# Side-chain substitutions in a nanobody directed at a RelE/ParE family toxin

The target is a type II toxin-antitoxin system RelE/ParE family toxin from Acidobacteriota.

Target sequence: MSKPVIPRVLAEDDLDRARDHYLATAGTDVAVDFLHDFEKAVTLISRFPETGSPKYGYEPSLAGIRFWPLKKFPFLIFYIETEHQIDVWRVMHSNMDITAGLHDPDSLP

Starting nanobody, numbered sequentially rather than by an antibody scheme: EVQLVESGGGVVQPGGSLRLSCVASRITPFISKMAWYRQTPGNQRDWLATIYADGGTKYADSVKGRFTVSRDNAKNTVYLQMNSLRPEDTALYYCRDSIYGYWGQGTLVTVSS

This is the structural model for those sequences.
Amino acid sequence: MSKPVIPRVLAEDDLDRARDHYLATAGTDVAVDFLHDFEKAVTLISRFPETGSPKYGYEPSLAGIRFWPLKKFPFLIFYIETEHQIDVWRVMHSNMDITAGLHDPDSLP
Amino acid sequence: EVQLVESGGGVVQPGGSLRLSCVASRITPFISKMAWYRQTPGNQRDWLATIYADGGTKYADSVKGRFTVSRDNAKNTVYLQMNSLRPEDTALYYCRDSIYGYWGQGTLVTVSS
């Protein structure tokens, strides 16, 4: 049974920024293509959540985190599987400083 | 590829309440944030409220304390509970999908005595 995929607020903001970037720089067709690529990845994550890379999950504050790269665009979906759902923490461009931007959305600065 | 259907509009007296619904038709397991807008003739659509997939909410100052947005992710449905309605709340109410920016057809709310 696949679990619902729930983006956290920062991940929703990441998605908006990426879509708007492609809309402004490359047009509607590319922005829609990005969103389709994202939706395909989310569908795969919902079905096979254990398949994503655990590369950043060795730190205690990031235990259980995995990422899934989009197929057509240079973005990574960072997520964690819980008992009832899959939480998407961030959707980050692969060139970003991942460790600087990746932290538990429930923790407060 | 999403289709949005708003419902629950109608005629109500000042001070009354209505609950609007917006059903999103999609197959993907992804839950996205949704927003409510309203529009009066000759004006642009005004943002009213946003509800995030995790349940967080934001409201326009004009409706804080009177309107409450909520969601039932199992039904792909978002609600707008409107209380203490005023004649200036008379408008066509829309929900909007955040991913693709699609709009529904709207549901009419008329507040009159």

All structures and effects on binding described here are computational predictions, not measurements.

1. The first round makes the substitution A53G in CDR2, where the alanine rests against target P7 and hydrogen-bonds through its backbone to target E12. On a first assessment, A53G is predicted to help binding, and the variant becomes the parent, the design on which further substitutions are made. The glycine only grazes target I6 and E12, so the contacts do not explain the gain; a more flexible backbone may let the loop settle more easily.

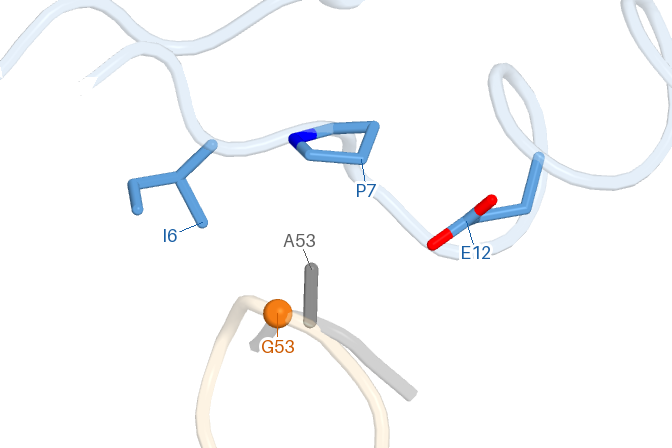
A53G, with the old side chain in gray, the new residue in orange and target I6, P7 and E12 in blue. The close-ups each come from a single predicted structure, whose polar contacts are dashed; the text goes by what most predictions agree on, which may be fewer bonds.

2. Y100L replaces a CDR3 tyrosine that lies against helical target residues L35, H36 and E39 and hydrogen-bonds to E39. Relative to the parent, Y100L greatly weakens the predicted association. Leucine still reaches target L35 and E39 but loses H36 and the hydrogen bond, while binder F30 and I99 also lose hydrophobic contacts. The site probably favors a broad ring combined with a well-placed hydroxyl.

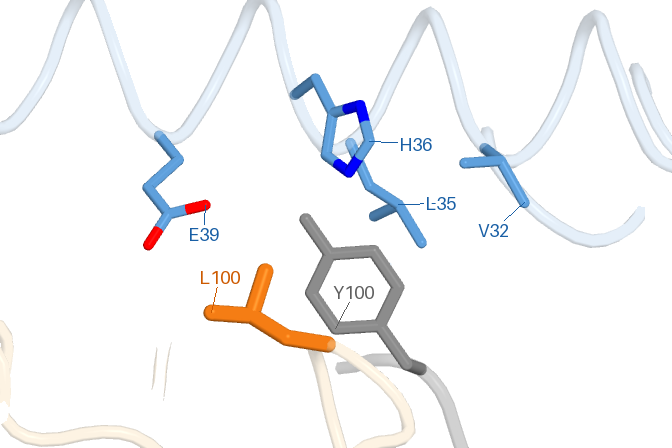
Y100L beside target V32, L35, H36 and E39.

3. Y52I changes the CDR2 tyrosine that sits against target V9. Next to the parent, the Y52I variant is predicted to bind far worse. The model cannot place it reliably on the target, so its contacts are unknown. A shorter, β-branched side chain may fail to reach V9 or may disturb the loop.

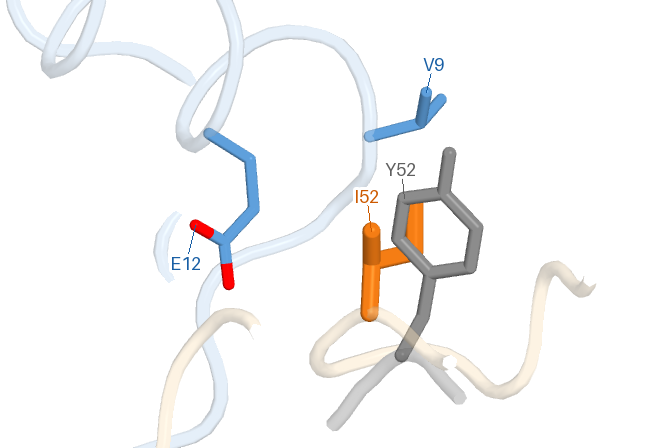
Y52I near target V9 and E12.

4. This round combines P29I, D54Q and S98D. In the parent, P29 of CDR1 pairs its backbone with that of target V5 and touches target S46, D54 of CDR2 skims target I6, P7 and V9, and the S98 backbone in CDR3 hydrogen-bonds to target R19. The model reports severely impaired binding. No dependable pose emerges, and the damage cannot be assigned to one substitution, although losing proline's rigidity may contribute.

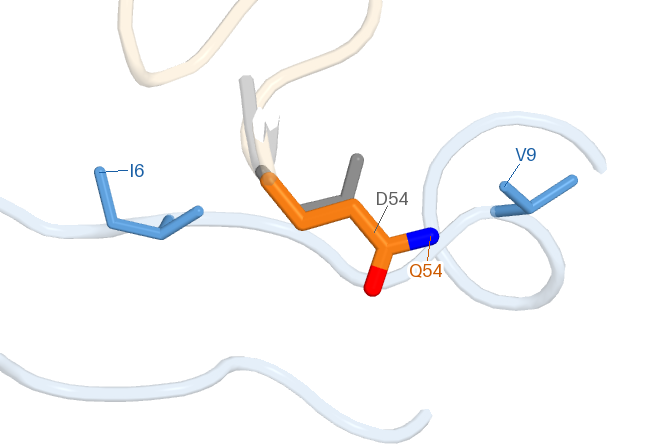
D54Q near target I6 and V9, with the variant laid onto the parent's pose.

5. G53P, S98Q and Y100L together alter the glycine near target I6 and E12, the serine bonded to target R19, and the tyrosine on target L35, H36 and E39. When they are tried, computed binding drops sharply. The nanobody shifts: P53 meets target E12, Q98 only brushes target R19, and L100 lies on target F38 and E39. Y100L is harmful alone and could account for much of the loss.

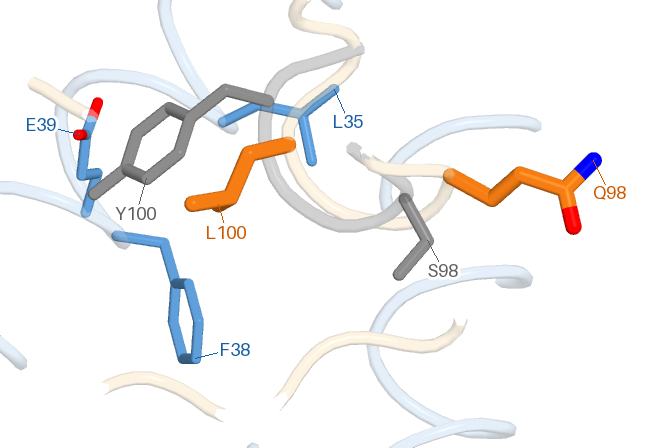
Y100L and S98Q with target L35, F38 and E39, the parent laid onto the new pose.

6. K33R and I99L are made together. K33 in CDR1 contacts target E12, also bonds to it through the backbone, and forms a salt bridge with target D16; I99 in CDR3 touches target L35 and makes a backbone hydrogen bond to target R19. The pair appears to help modelled binding and is carried forward. R33 now bridges both acidic residues, and L99 adds target F38 and E39 to the earlier contacts. Either the broad guanidinium group or leucine's different branching could be responsible.

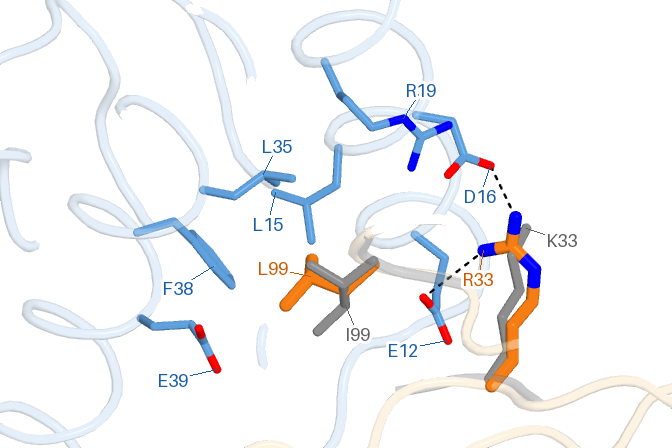
I99L and K33R among target E12, D16, R19, L35, F38 and E39.

7. I31L is joined by S98A and Y100L. I31 in CDR1 pairs with the backbone of target V5 and leans on target I6, while S98 bonds to target R19 and Y100 covers target L35, H36 and E39. Compared with the parent, the predicted association is much weaker. In a shifted pose, L31 preserves its contacts, but A98 has no stable partner and L100 retains only target E39. The CDR3 changes seem the likelier cause, given round 2.

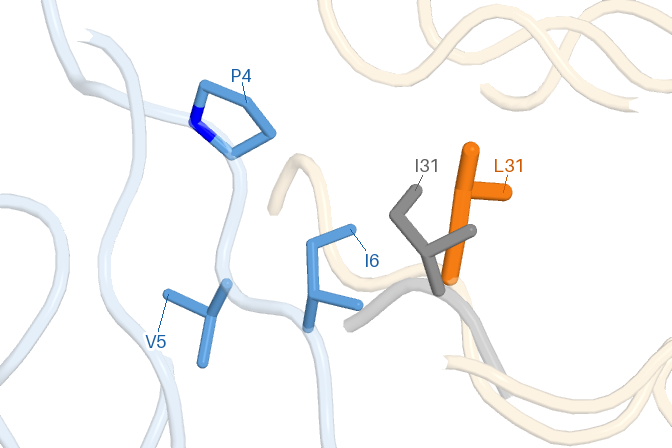
I31L beside target P4, V5 and I6.

8. R33P replaces the CDR1 arginine that forms salt bridges with target E12 and D16 and a backbone hydrogen bond to E12. The variant is expected to bind far worse than the parent. Its position on the target is uncertain. Proline has neither a positive charge nor a backbone NH, so it probably forfeits both kinds of interaction, and it may also distort the chain.

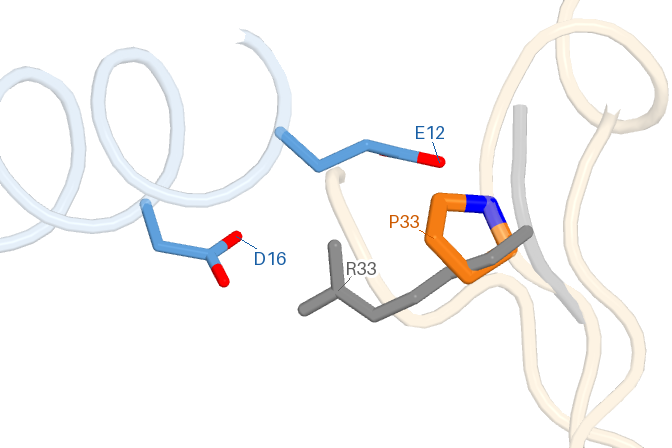
R33P near target E12 and D16, with the variant superimposed on the parent's pose.

9. R26I changes another CDR1 arginine, which forms a salt bridge with target E39. The calculation indicates greatly impaired binding. I26 finds no lasting contact, and binder P29 leaves target V5 and S46 for target E39, V42 and T43. The charge pair may therefore help hold CDR1 in register with the target strand.

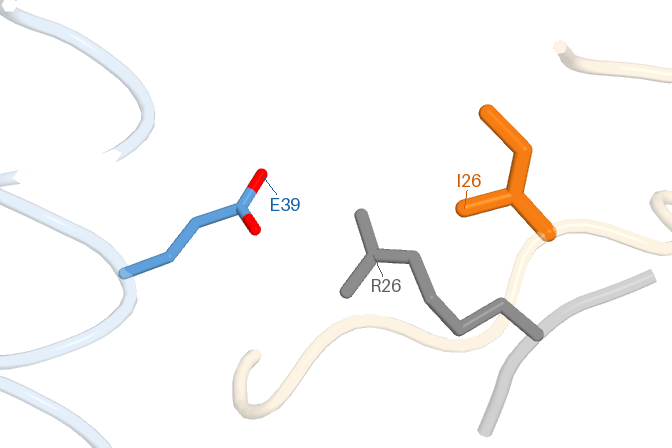
R26I and target E39.

10. I31Q and L99Y alter the isoleucine on target V5 and I6 and the leucine that contacts target L35, F38 and E39 and bonds to target R19. With both in place, modelled binding falls steeply. Q31 keeps the isoleucine's contacts, whereas Y99 trades the R19 bond for one to the backbone of target L35, and binder Y100 no longer rests on target E39. The larger ring may crowd CDR3, though a polar glutamine against target I6 could also be costly.

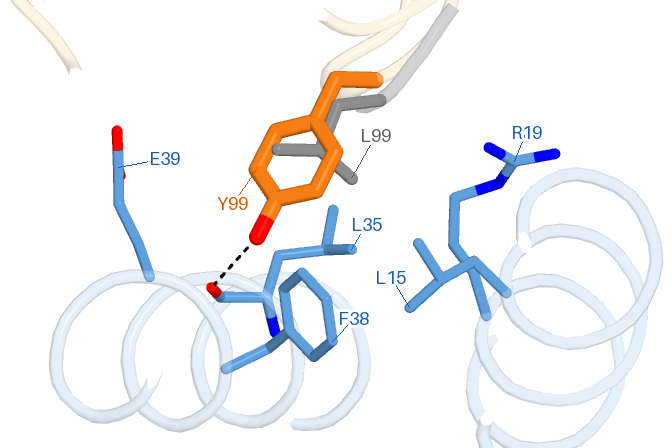
L99Y among target L15, R19, L35, F38 and E39.

11. This round makes P29K, F30M and L99G. P29 engages target V5 and S46, its CDR1 neighbor F30 nestles among target V5, P7, L15, F38 and V42, and L99 spans target R19, L35, F38 and E39. The set is predicted to hurt binding badly. K29 and G99 make only glancing contacts, and M30 loses target V5 and L15. Reduced hydrophobic packing in both loops is a plausible cause.

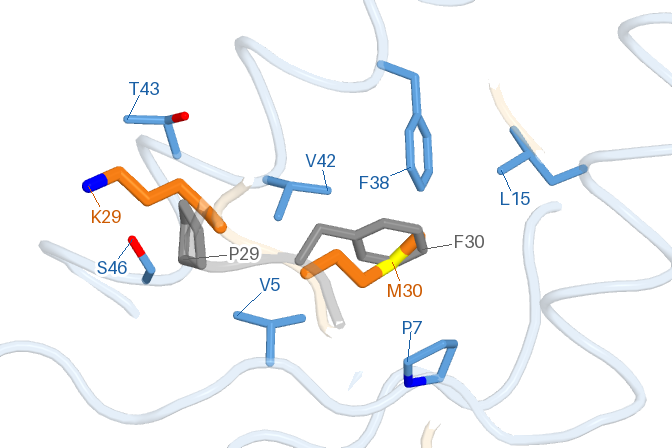
F30M and P29K with target V5, P7, L15, F38, V42 and S46.

12. Y52R, S98L and G101L change the tyrosine on target V9, the serine bonded to target R19, and a CDR3 glycine with no stable target contact. Relative to the parent, they strengthen the predicted association, and all three are kept. R52 lies along target V9 and E12, L98 maintains the backbone bond, and L101 rests on target R19. Binder T28 gains a hydrogen bond to target E39 and G53 one to target E12, although R33 loses its polar links to E12. Long side chains may cover more of the target helix, but no substitution can be credited alone.

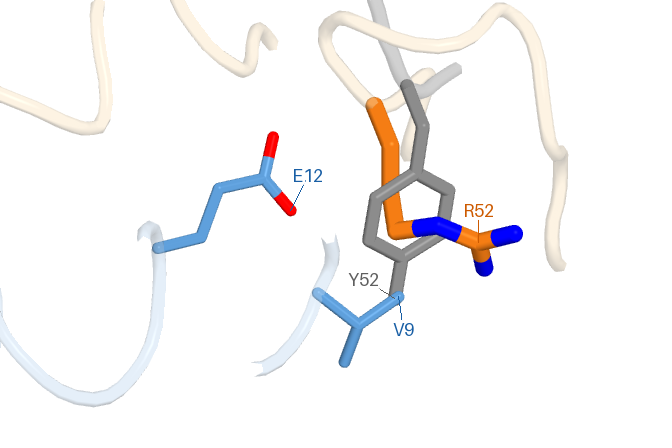
Y52R beside target V9 and E12.

13. D54Y replaces the CDR2 aspartate that lightly touches target I6, P7 and V9. The variant is predicted to bind about as well as the parent, which is retained. Y54 lies against target I6, R8 and D87 and hydrogen-bonds to D87. These added contacts bring no clear benefit, perhaps because ordering and desolvating a peripheral side chain offsets them.

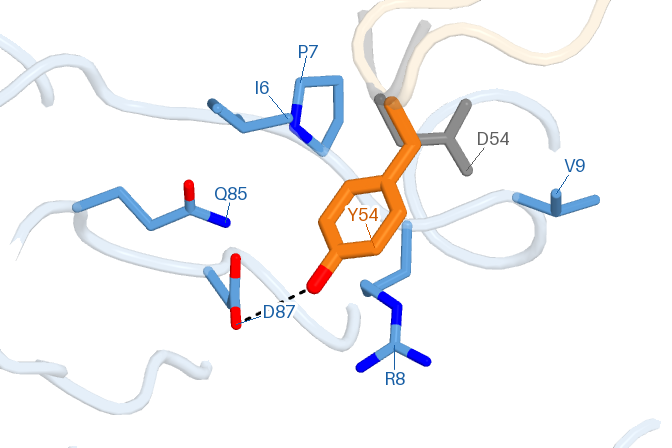
D54Y with target I6, P7, R8, V9, Q85 and D87.

14. P29F, Y100R and L101G affect the proline on target V5, V42 and S46, the tyrosine on target L35, H36 and E39, and the leucine on target R19. The model returns strongly impaired binding. F29 loses the backbone pairing and G101 has no persistent contact. R100 forms a salt bridge with target E39, but binder R26 and T28 lose their links to that glutamate, suggesting that the new charge pair merely displaces existing interactions.

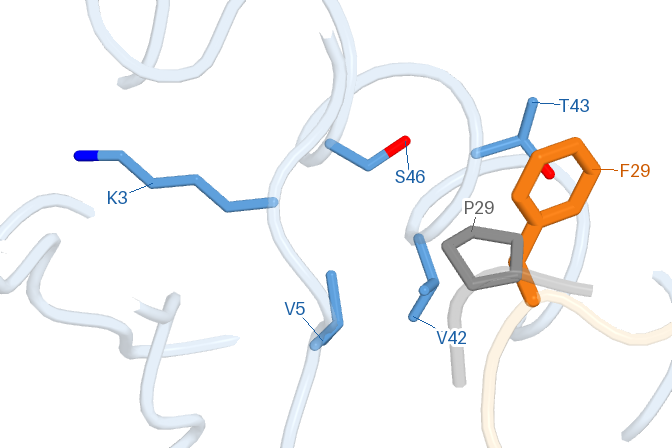
P29F near target K3, V5, V42, T43 and S46.

15. I31N, R52I and Y100Q involve all three loops: I31 contacts target P4, V5 and I6, R52 target V9 and E12, and Y100 target L35, H36 and E39. On testing, computed binding drops far below that of the parent. The pose moves, N31 and I52 disengage, Q100 merely grazes target R19, and binder R96 approaches the like charge of that arginine. Losing several packing surfaces at once probably unseats the nanobody.

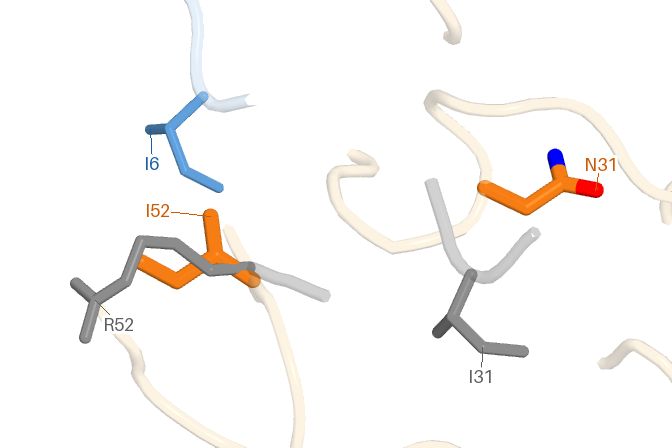
I31N and R52I with target I6, the parent overlaid on the new pose.

16. G53K, L99F and Y100W enlarge the glycine bonded to target E12, the leucine at target L15, R19 and L35, and the tyrosine on target L35, H36 and E39. In the prediction, the combination hurts binding severely. Both new rings contact the target helix, but W100 lacks the E39 hydrogen bond and K53 the E12 bond. The pose shifts and binder P29 separates from target V5, so the added bulk may pry CDR1 away.

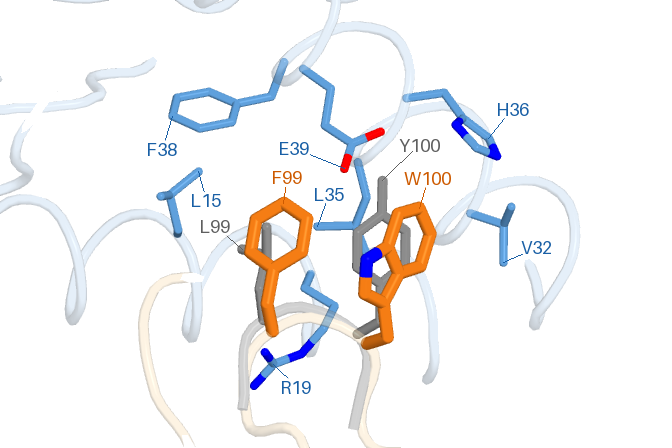
L99F and Y100W among target L15, R19, L35, H36, F38 and E39.

17. P29D, F30M and I31F rewrite the center of CDR1. P29 and I31 pair with the backbone of target V5, and F30 sits between them on target P7, F38 and V42. Against the parent, the modelled association is far weaker. Nearly all contacts persist, apart from that of binder residue 29 with target V42, so they explain little. Proline's rigidity or the close fit of the phenyl ring at position 30 may matter.

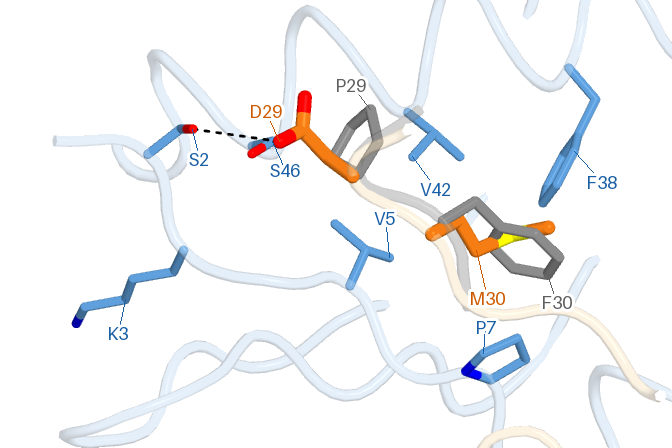
F30M and P29D with target V5, P7, F38, V42 and S46.

18. R26Q and R33W replace the CDR1 arginines that form salt bridges with target E39 and D16, respectively. Next to the parent, this variant is expected to bind much worse. Q26 has no steady partner, W33 keeps only its packing against target E12, and binder Y100 loses its hold on target E39. Neutral side chains seem poorly matched to these acidic sites, consistent with rounds 8 and 9.

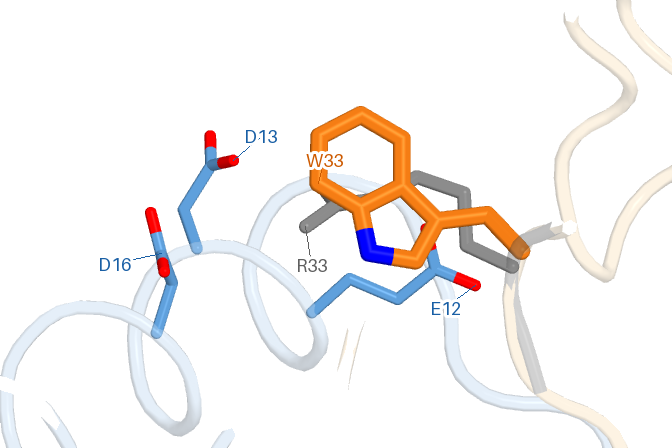
R33W beside target E12, D13 and D16.

The best design overall comes from round 12. It carries K33R, Y52R, A53G, S98L, I99L and G101L, has a confidently modelled interface, and is predicted to bind far better than the starting nanobody.

Final sequence: EVQLVESGGGVVQPGGSLRLSCVASRITPFISRMAWYRQTPGNQRDWLATIRGDGGTKYADSVKGRFTVSRDNAKNTVYLQMNSLRPEDTALYYCRDLLYLYWGQGTLVTVSS

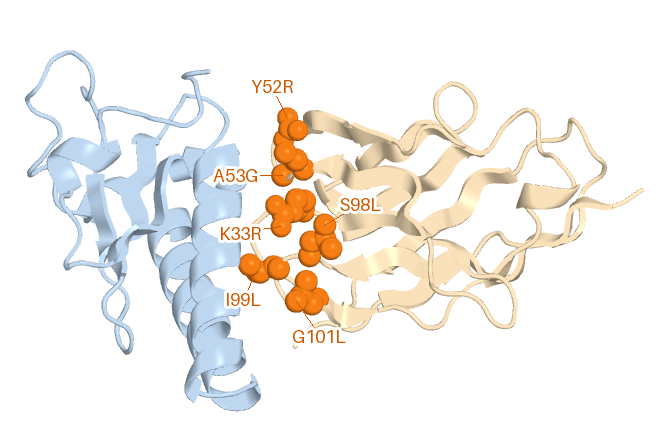
The final complex, with the target in pale blue, the binder in pale orange and side chains that differ from the start as orange spheres.

The predictions favor a binder whose CDR1 pairs with the target strand at V5 through P29 and I31, with F30 set into the hydrophobic patch of target P7, F38 and V42. These binder positions are varied only in combinations, so their individual requirements remain uncertain. On either side, positive residues are preferred: R26 for target E39 and R33 for target D16. In CDR2, the model favors glycine at 53 and a long side chain, tyrosine or arginine, at 52 against target V9, while tyrosine at 54 adds little. In CDR3, it favors Y100, with its ring on target L35 and H36 and a hydrogen bond to target E39. Leucines at 98, 99 and 101, each introduced alongside other changes, suit the surface around target R19 and L35.

The predictions argue against removing the charge at binder position 26 or 33, and against isoleucine at 52 or leucine at 100. Combinations that replace P29 or F30, or put glycine or an aromatic ring at 99, also fare poorly. New contacts seem most useful when the backbone pairing with target V5 and the polar network around target E39 stay intact.